A leucine at the very tip of a trailing loop is the most distinctive residue of this site on a Cro/Cl family transcriptional regulator from Pseudomonas. A 70-residue helical minibinder gathers several side chains around it while also lying against the target's helices. All structures and binding effects here are model predictions, and experiments might show something different.

Target: MNSIPLPDLVAQKGQAAVAEAFGVSPAAIHKAVRSGRKIVVTIHEDGTYTGEETRAFPCHDSPRSPQGPGQVKTPSPL

Starting binder: PIKLTEADLRYLEDLARAVVASPRSTEEDYADTERYLESIRNKVENPEDVDKILKLFKELLAEKKAAANN

Each mutant is made from, and compared with, the best design so far, called the template. Substitutions are always in the binder.

What does L4M/Y36R do? Loop residue L4 grazes target L78, while Y36, in helix 2, packs against target H30, R34 and L78 and hydrogen-bonds to the L78 backbone.

Result: Predicted affinity rises, and this becomes the template. M4 still only grazes L78. R36 hydrogen-bonds to the backbone of both target P77 and L78, a hold that may outweigh the like charge of nearby R34, though neither substitution is tested alone.

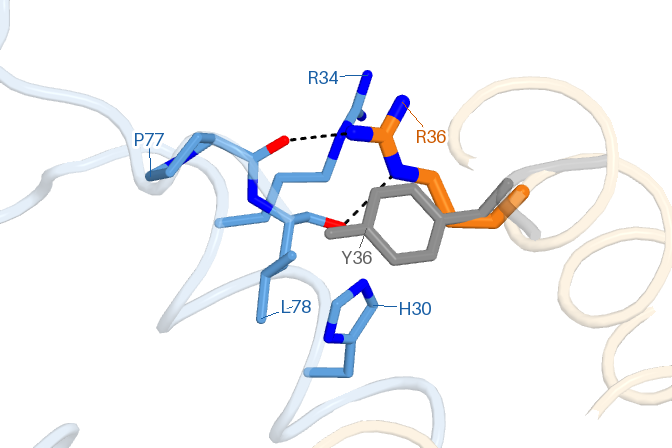
Y36R, with the old side chain gray, the new one orange, and target H30, R34, P77 and L78 blue. These views use one predicted model apiece and draw its polar contacts as dashes; the text goes by what most predictions agree on, which may be fewer bonds.

How does Y11I/R36F fare? Besides replacing that arginine, it changes Y11 in helix 1, which touches target V10, H30 and L78 and hydrogen-bonds to H30.

Result: The mutant is predicted to bind more weakly. I11 makes no lasting contact, and F36 rests against target H30 and R34 but cannot hydrogen-bond to the tail. Either loss could be responsible.

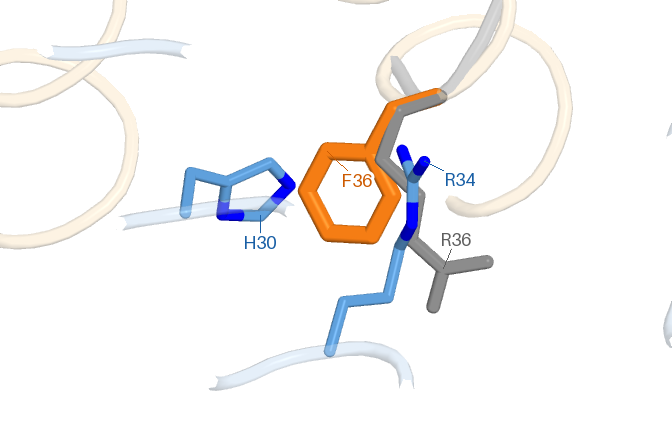
R36F beside target H30 and R34, with the old binder overlaid on the new pose.

What about R24K/R36Y, which restores the original tyrosine? Loop residue R24 lies along target G23, V24 and S25, forming a hydrogen bond to the G23 backbone and a salt bridge with E20.

Result: Predicted affinity falls. K24 keeps the packing without the polar links, and Y36 meets target H30 and R34 without holding the tail. Binder D8, Y11 and I40 also lose target L78.

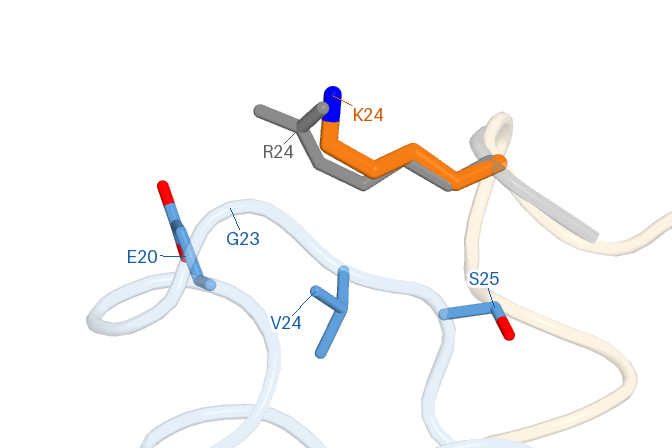
R24K beside target E20, G23, V24 and S25.

Does Y11E/V19L help? It swaps the ring against target H30 for an acid and enlarges V19, a helix 1 residue touching target A27.

Result: Predicted affinity falls sharply. L19 reaches target P26 as well as A27, but E11 finds no stable partner, suggesting that the added packing cannot replace the tyrosine.

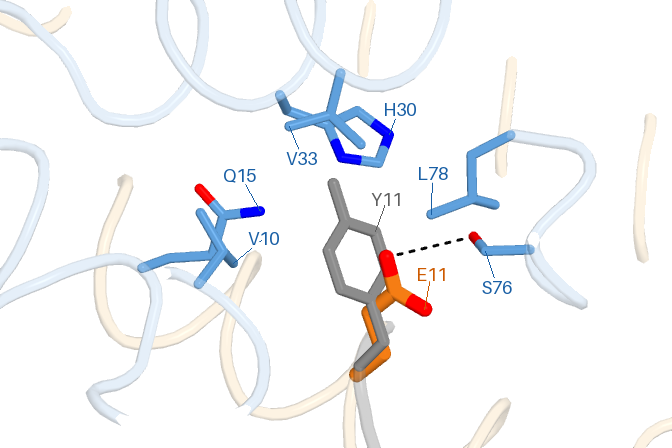
Y11E with target V10, Q15, H30, V33, S76 and L78.

What if Y11R/R36K puts a positive charge in place of that ring and shortens the side chain bonded to the target's tail?

Result: The pair is predicted to weaken binding greatly. R11 settles on nothing, and K36 hydrogen-bonds to target H30 instead of the tail while staying near R34. Lysine may keep the repulsion without arginine's compensation.

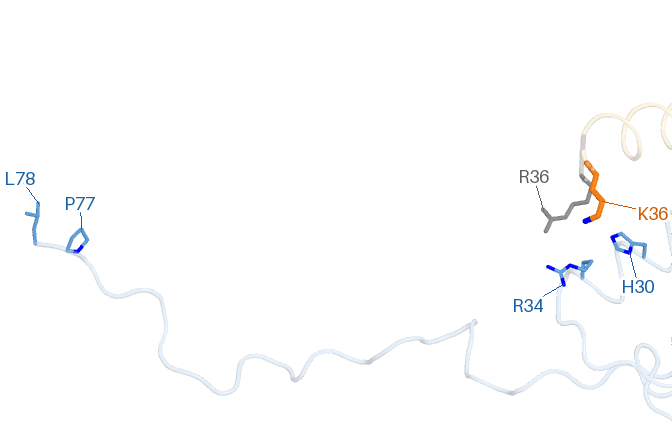
R36K with target H30, R34, P77 and L78.

How does R24Y/D32E/R36F compare? Rings replace the arginines that bond to target E20 and the tail, and D32, the helix 2 salt-bridge partner of target K31, grows longer.

Result: It is predicted to bind more weakly. E32 keeps its bridge and both rings pack against the target, so the arginines' missing polar links are the likelier cause.

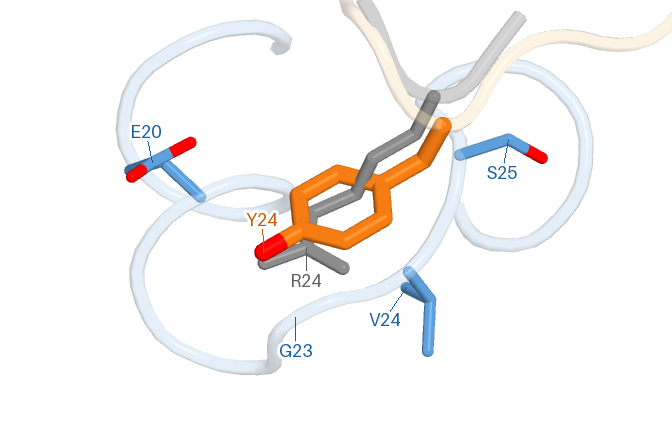
R24Y against target E20, G23, V24 and S25.

What comes of Y11L/R24W? Leucine replaces the tyrosine at target H30, and tryptophan the arginine at target E20.

Result: Predicted affinity falls steeply, and the binder has no reliable placement on the target. That leaves no contacts to interpret, though the outcome fits the other Y11 replacements.

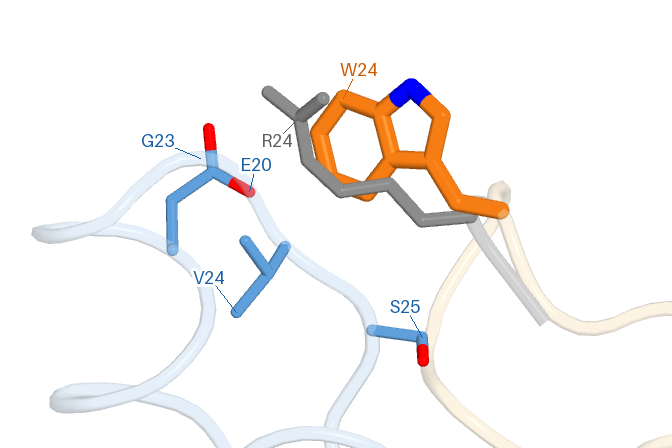
R24W overlaid on the template's pose, near target E20, G23, V24 and S25.

What happens with I2V/I40S? Loop residue I2 brushes target P77, and I40, in helix 2, packs against target L78.

Result: This mutant is predicted to bind far more weakly. Neither new residue keeps a contact, and binder D8 and Y11 lose L78 too. New hydrogen bonds to target Q15 and H30 apparently cannot make up for the disrupted packing around that leucine.

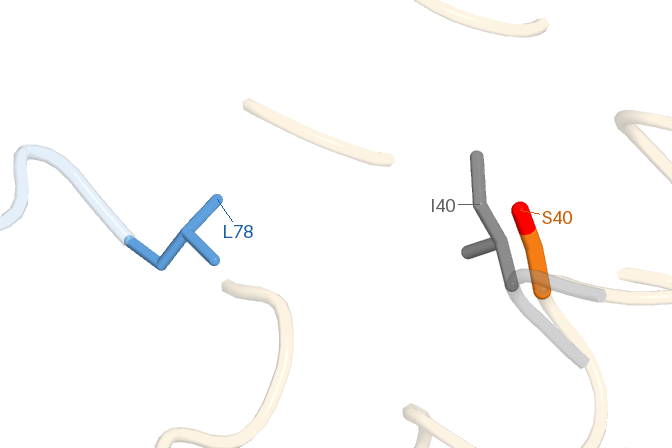
I40S beside target L78.

And S22L/T33M? Both add bulk, one where loop residue S22 meets target P26, the other where T33 in helix 2 skims target A27.

Result: Predicted affinity falls a long way, with no convincing bound arrangement. Crowding is plausible, but there are no contacts to confirm it.

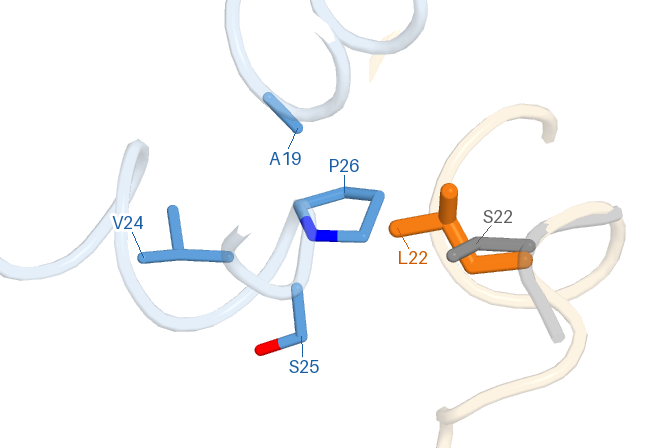
S22L overlaid on the template's pose, with target A19, V24, S25 and P26.

How does helix 1 take D14E/L15P? D14 touches target G14 and Q15 and hydrogen-bonds to the Q15 backbone, while L15 lies against target Q15 and H30.

Result: The substitutions are predicted to weaken binding severely, leaving the binder's position uncertain. Proline lacks the backbone hydrogen that a helix relies on and is the natural suspect, although D14E may contribute.

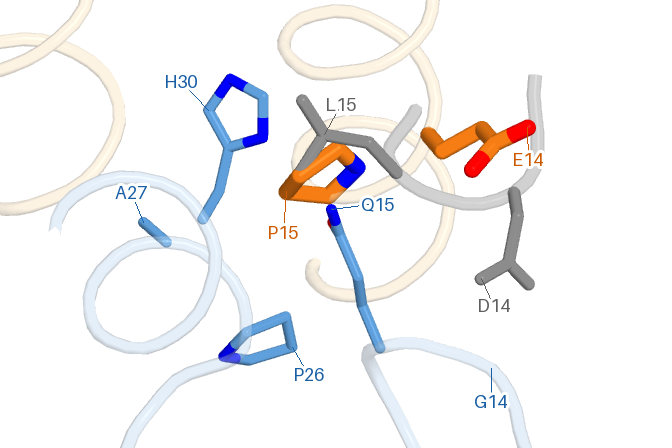
L15P and D14E with target G14, Q15, P26, A27 and H30.

What does I2M/R24K/D51E bring? I2 has only a glancing contact with target P77, R24 bridges to target E20, and D51 in helix 3 has no regular target partner.

Result: The mutant is predicted to bind more tightly and becomes the template. M2 lies along target P75, S76 and P77, binder M4 and K43 gain contact with P77, and K43 bonds to its backbone. K24 gives up the salt bridge and E51 stays off the interface, so the tail contacts seem the best explanation.

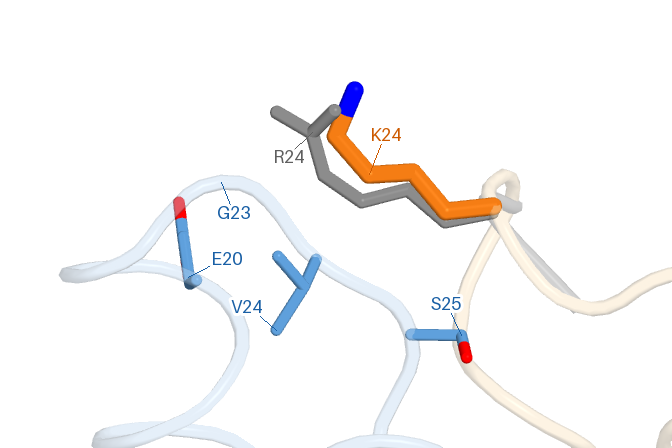
R24K near target E20, G23, V24 and S25.

Where does D29A/R36L/K43R lead? In helix 2, D29 hydrogen-bonds to target S25 and touches A27, while binder R36 and K43 bond to the tail's backbone.

Result: Predicted affinity falls drastically, and no dependable pose emerges. Alanine and leucine side chains cannot form hydrogen bonds, which may matter, but the three effects cannot be separated.

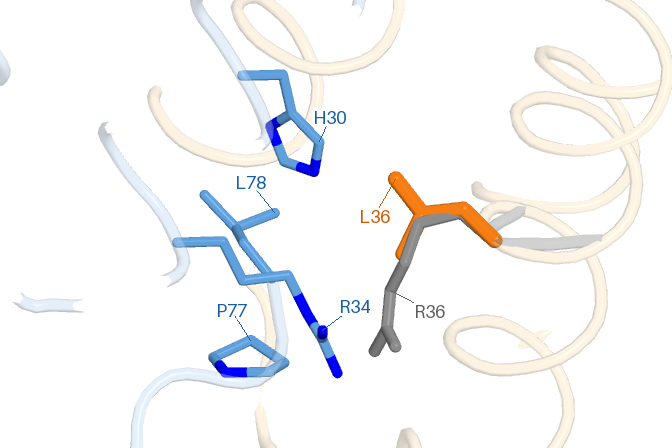
R36L overlaid on the template's pose, with target H30, R34, P77 and L78.

What is the effect of L12I/A18S in helix 1? L12 contacts target L78, and A18 nestles against target Q15, A16 and P26.

Result: The pair is predicted to weaken binding, although I12 keeps L78 and S18 adds a hydrogen bond to the A16 backbone. Burying a hydroxyl may cost more than that bond returns, and binder M2 and M4 also shed some tail contacts.

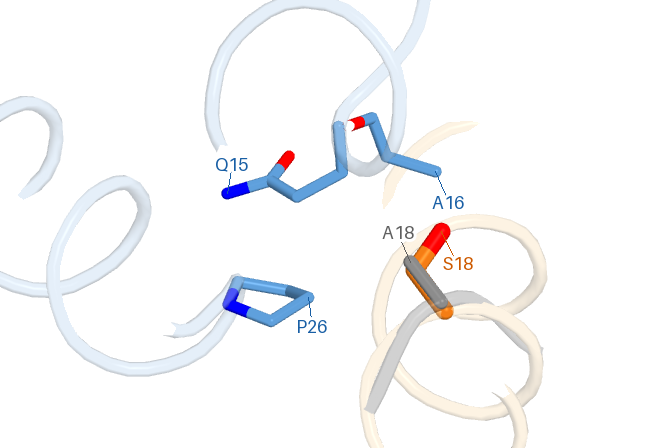
A18S among target Q15, A16 and P26.

Does P1S/V44A matter? Both sit in loops, where P1 has no consistent target contact and V44 just brushes target P77.

Result: Predicted affinity rises, making this the template. Neither new residue engages the target. Binder D8 regains target L78 while M2 and M4 lose some tail packing, so the contacts do not explain the gain.

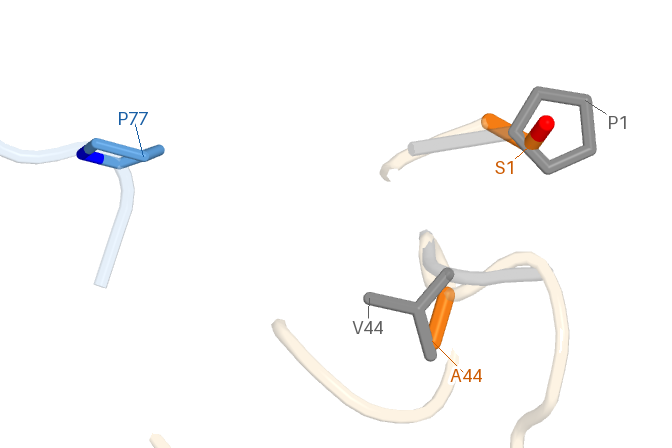
V44A and P1S with target P77.

How about V19F/R36I? V19 now only skims target P26 and A27, and R36 still bonds to the tail.

Result: The mutant is predicted to bind much more weakly and cannot be placed with confidence. The ring may be too large, and isoleucine cannot supply arginine's hydrogen bonds.

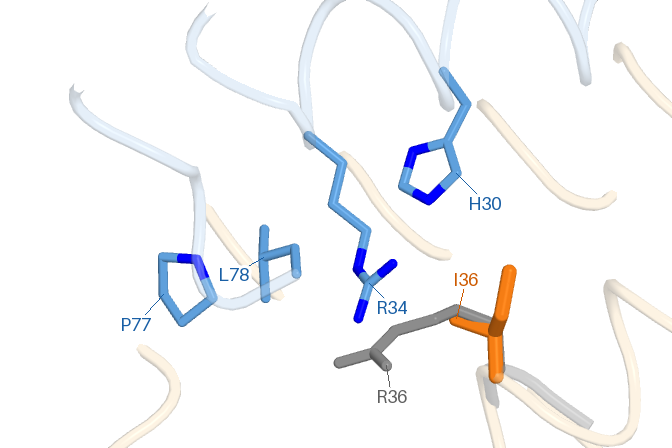
R36I overlaid on the template's pose, beside target H30, R34, P77 and L78.

What follows from K24N/R36E? It shortens the lysine lying along target G23, V24 and S25 and reverses the charge facing target R34.

Result: Predicted affinity falls. N24 bonds to the target V24 backbone, and E36 gains a salt bridge with R34 and a hydrogen bond to H30. However, the bonds to the tail disappear and binder I40 leaves target L78, which probably costs more.

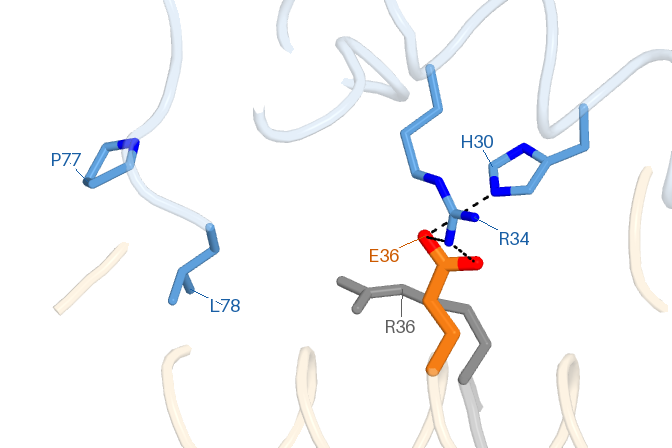
R36E with target H30, R34, P77 and L78.

How does the same reversal behave in R36E/K43L? In this template, K43 no longer holds the target steadily.

Result: This pair is also predicted to weaken binding. E36 again pairs with target R34, L43 finds no partner, and binder D8, Y11 and L12 lose target L78. Holding the tail again appears more valuable than matching charges.

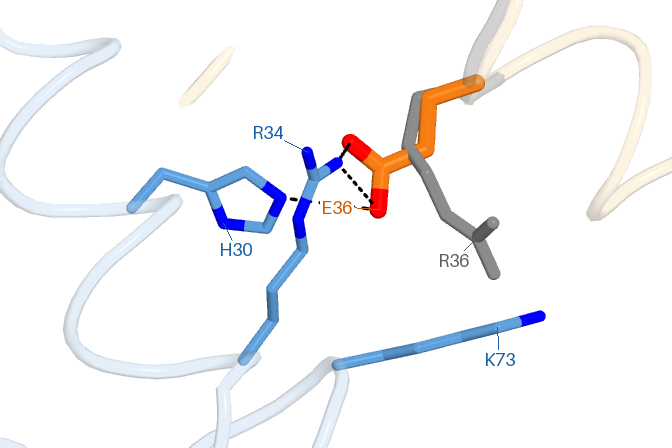
R36E with target H30, R34 and K73, the old binder overlaid on the new pose.

What does D14T/D32Q/T33M change? D14 bonds to the target Q15 backbone, D32 pairs with target K31, and T33 has no persistent contact.

Result: Predicted affinity falls heavily, with no trustworthy pose. Losing the acids could explain it, but so could T33M, which also appears in an earlier steep drop.

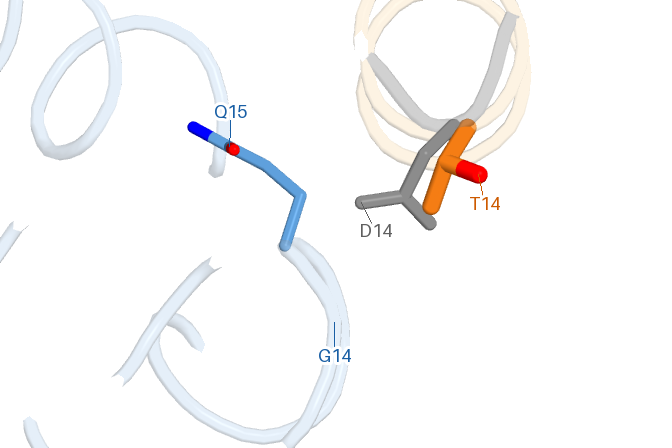
D14T overlaid on the template's pose, by target G14 and Q15.

What about L12I/F57Y? L12 rests on target L78, while F57 in helix 3 is off the interface.

Result: Predicted affinity is essentially unchanged, and the template stays. I12 still touches L78, and Y57 remains out of contact. This tolerance points to A18S as the likelier problem in L12I/A18S.

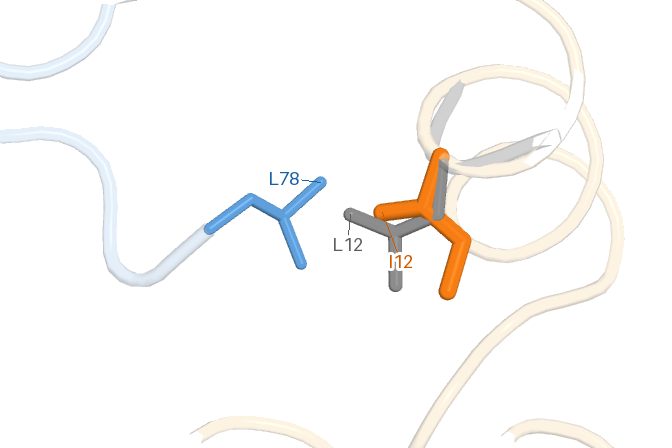
L12I beside target L78.

The best design overall is P1S/I2M/L4M/R24K/Y36R/V44A/D51E, which is predicted to bind far more tightly than the starting binder.

Final binder: SMKMTEADLRYLEDLARAVVASPKSTEEDYADTERRLESIRNKAENPEDVEKILKLFKELLAEKKAAANN

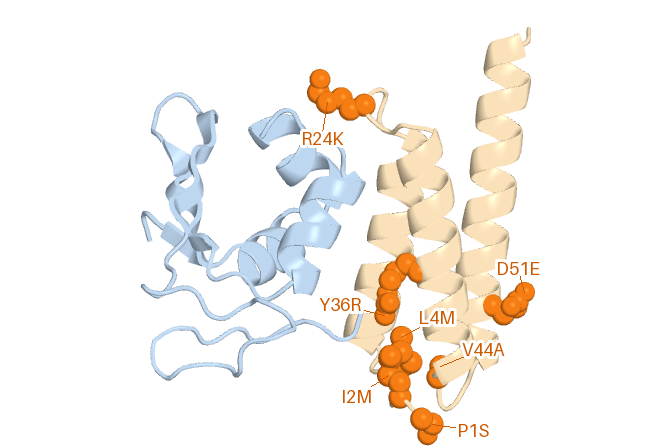
The final complex, with the target pale blue, the binder pale orange and side chains that differ from the start as orange spheres.

The predictions favor a binder that holds the target's tail and the surface around H30 together. Binder M4, D8, Y11, L12 and I40 surround target L78 with largely hydrophobic packing, and M2 covers P77. Leucine or isoleucine serves at binder position 12. Position 11 favors tyrosine, which both packs and hydrogen-bonds at target H30. Position 36 favors arginine, apparently because it reaches the tail's backbone, even beside a like charge.

Along the rest of the interface, the favored binder keeps D14, D29 and D32 for polar links to target Q15, S25 and K31, a helix-friendly leucine at 15, and small residues at 18 and 22. Lysine is acceptable at 24, so the salt bridge to target E20 seems dispensable.

Since substitutions always come in groups here, these preferences are inferences. With that caution, the predictions argue against replacing binder Y11 or R36, putting proline in helix 1, placing serine at 18 or 40, or adding bulk at 19, 22 or 33. They also disfavor gaining a salt bridge at the expense of the hold on target L78.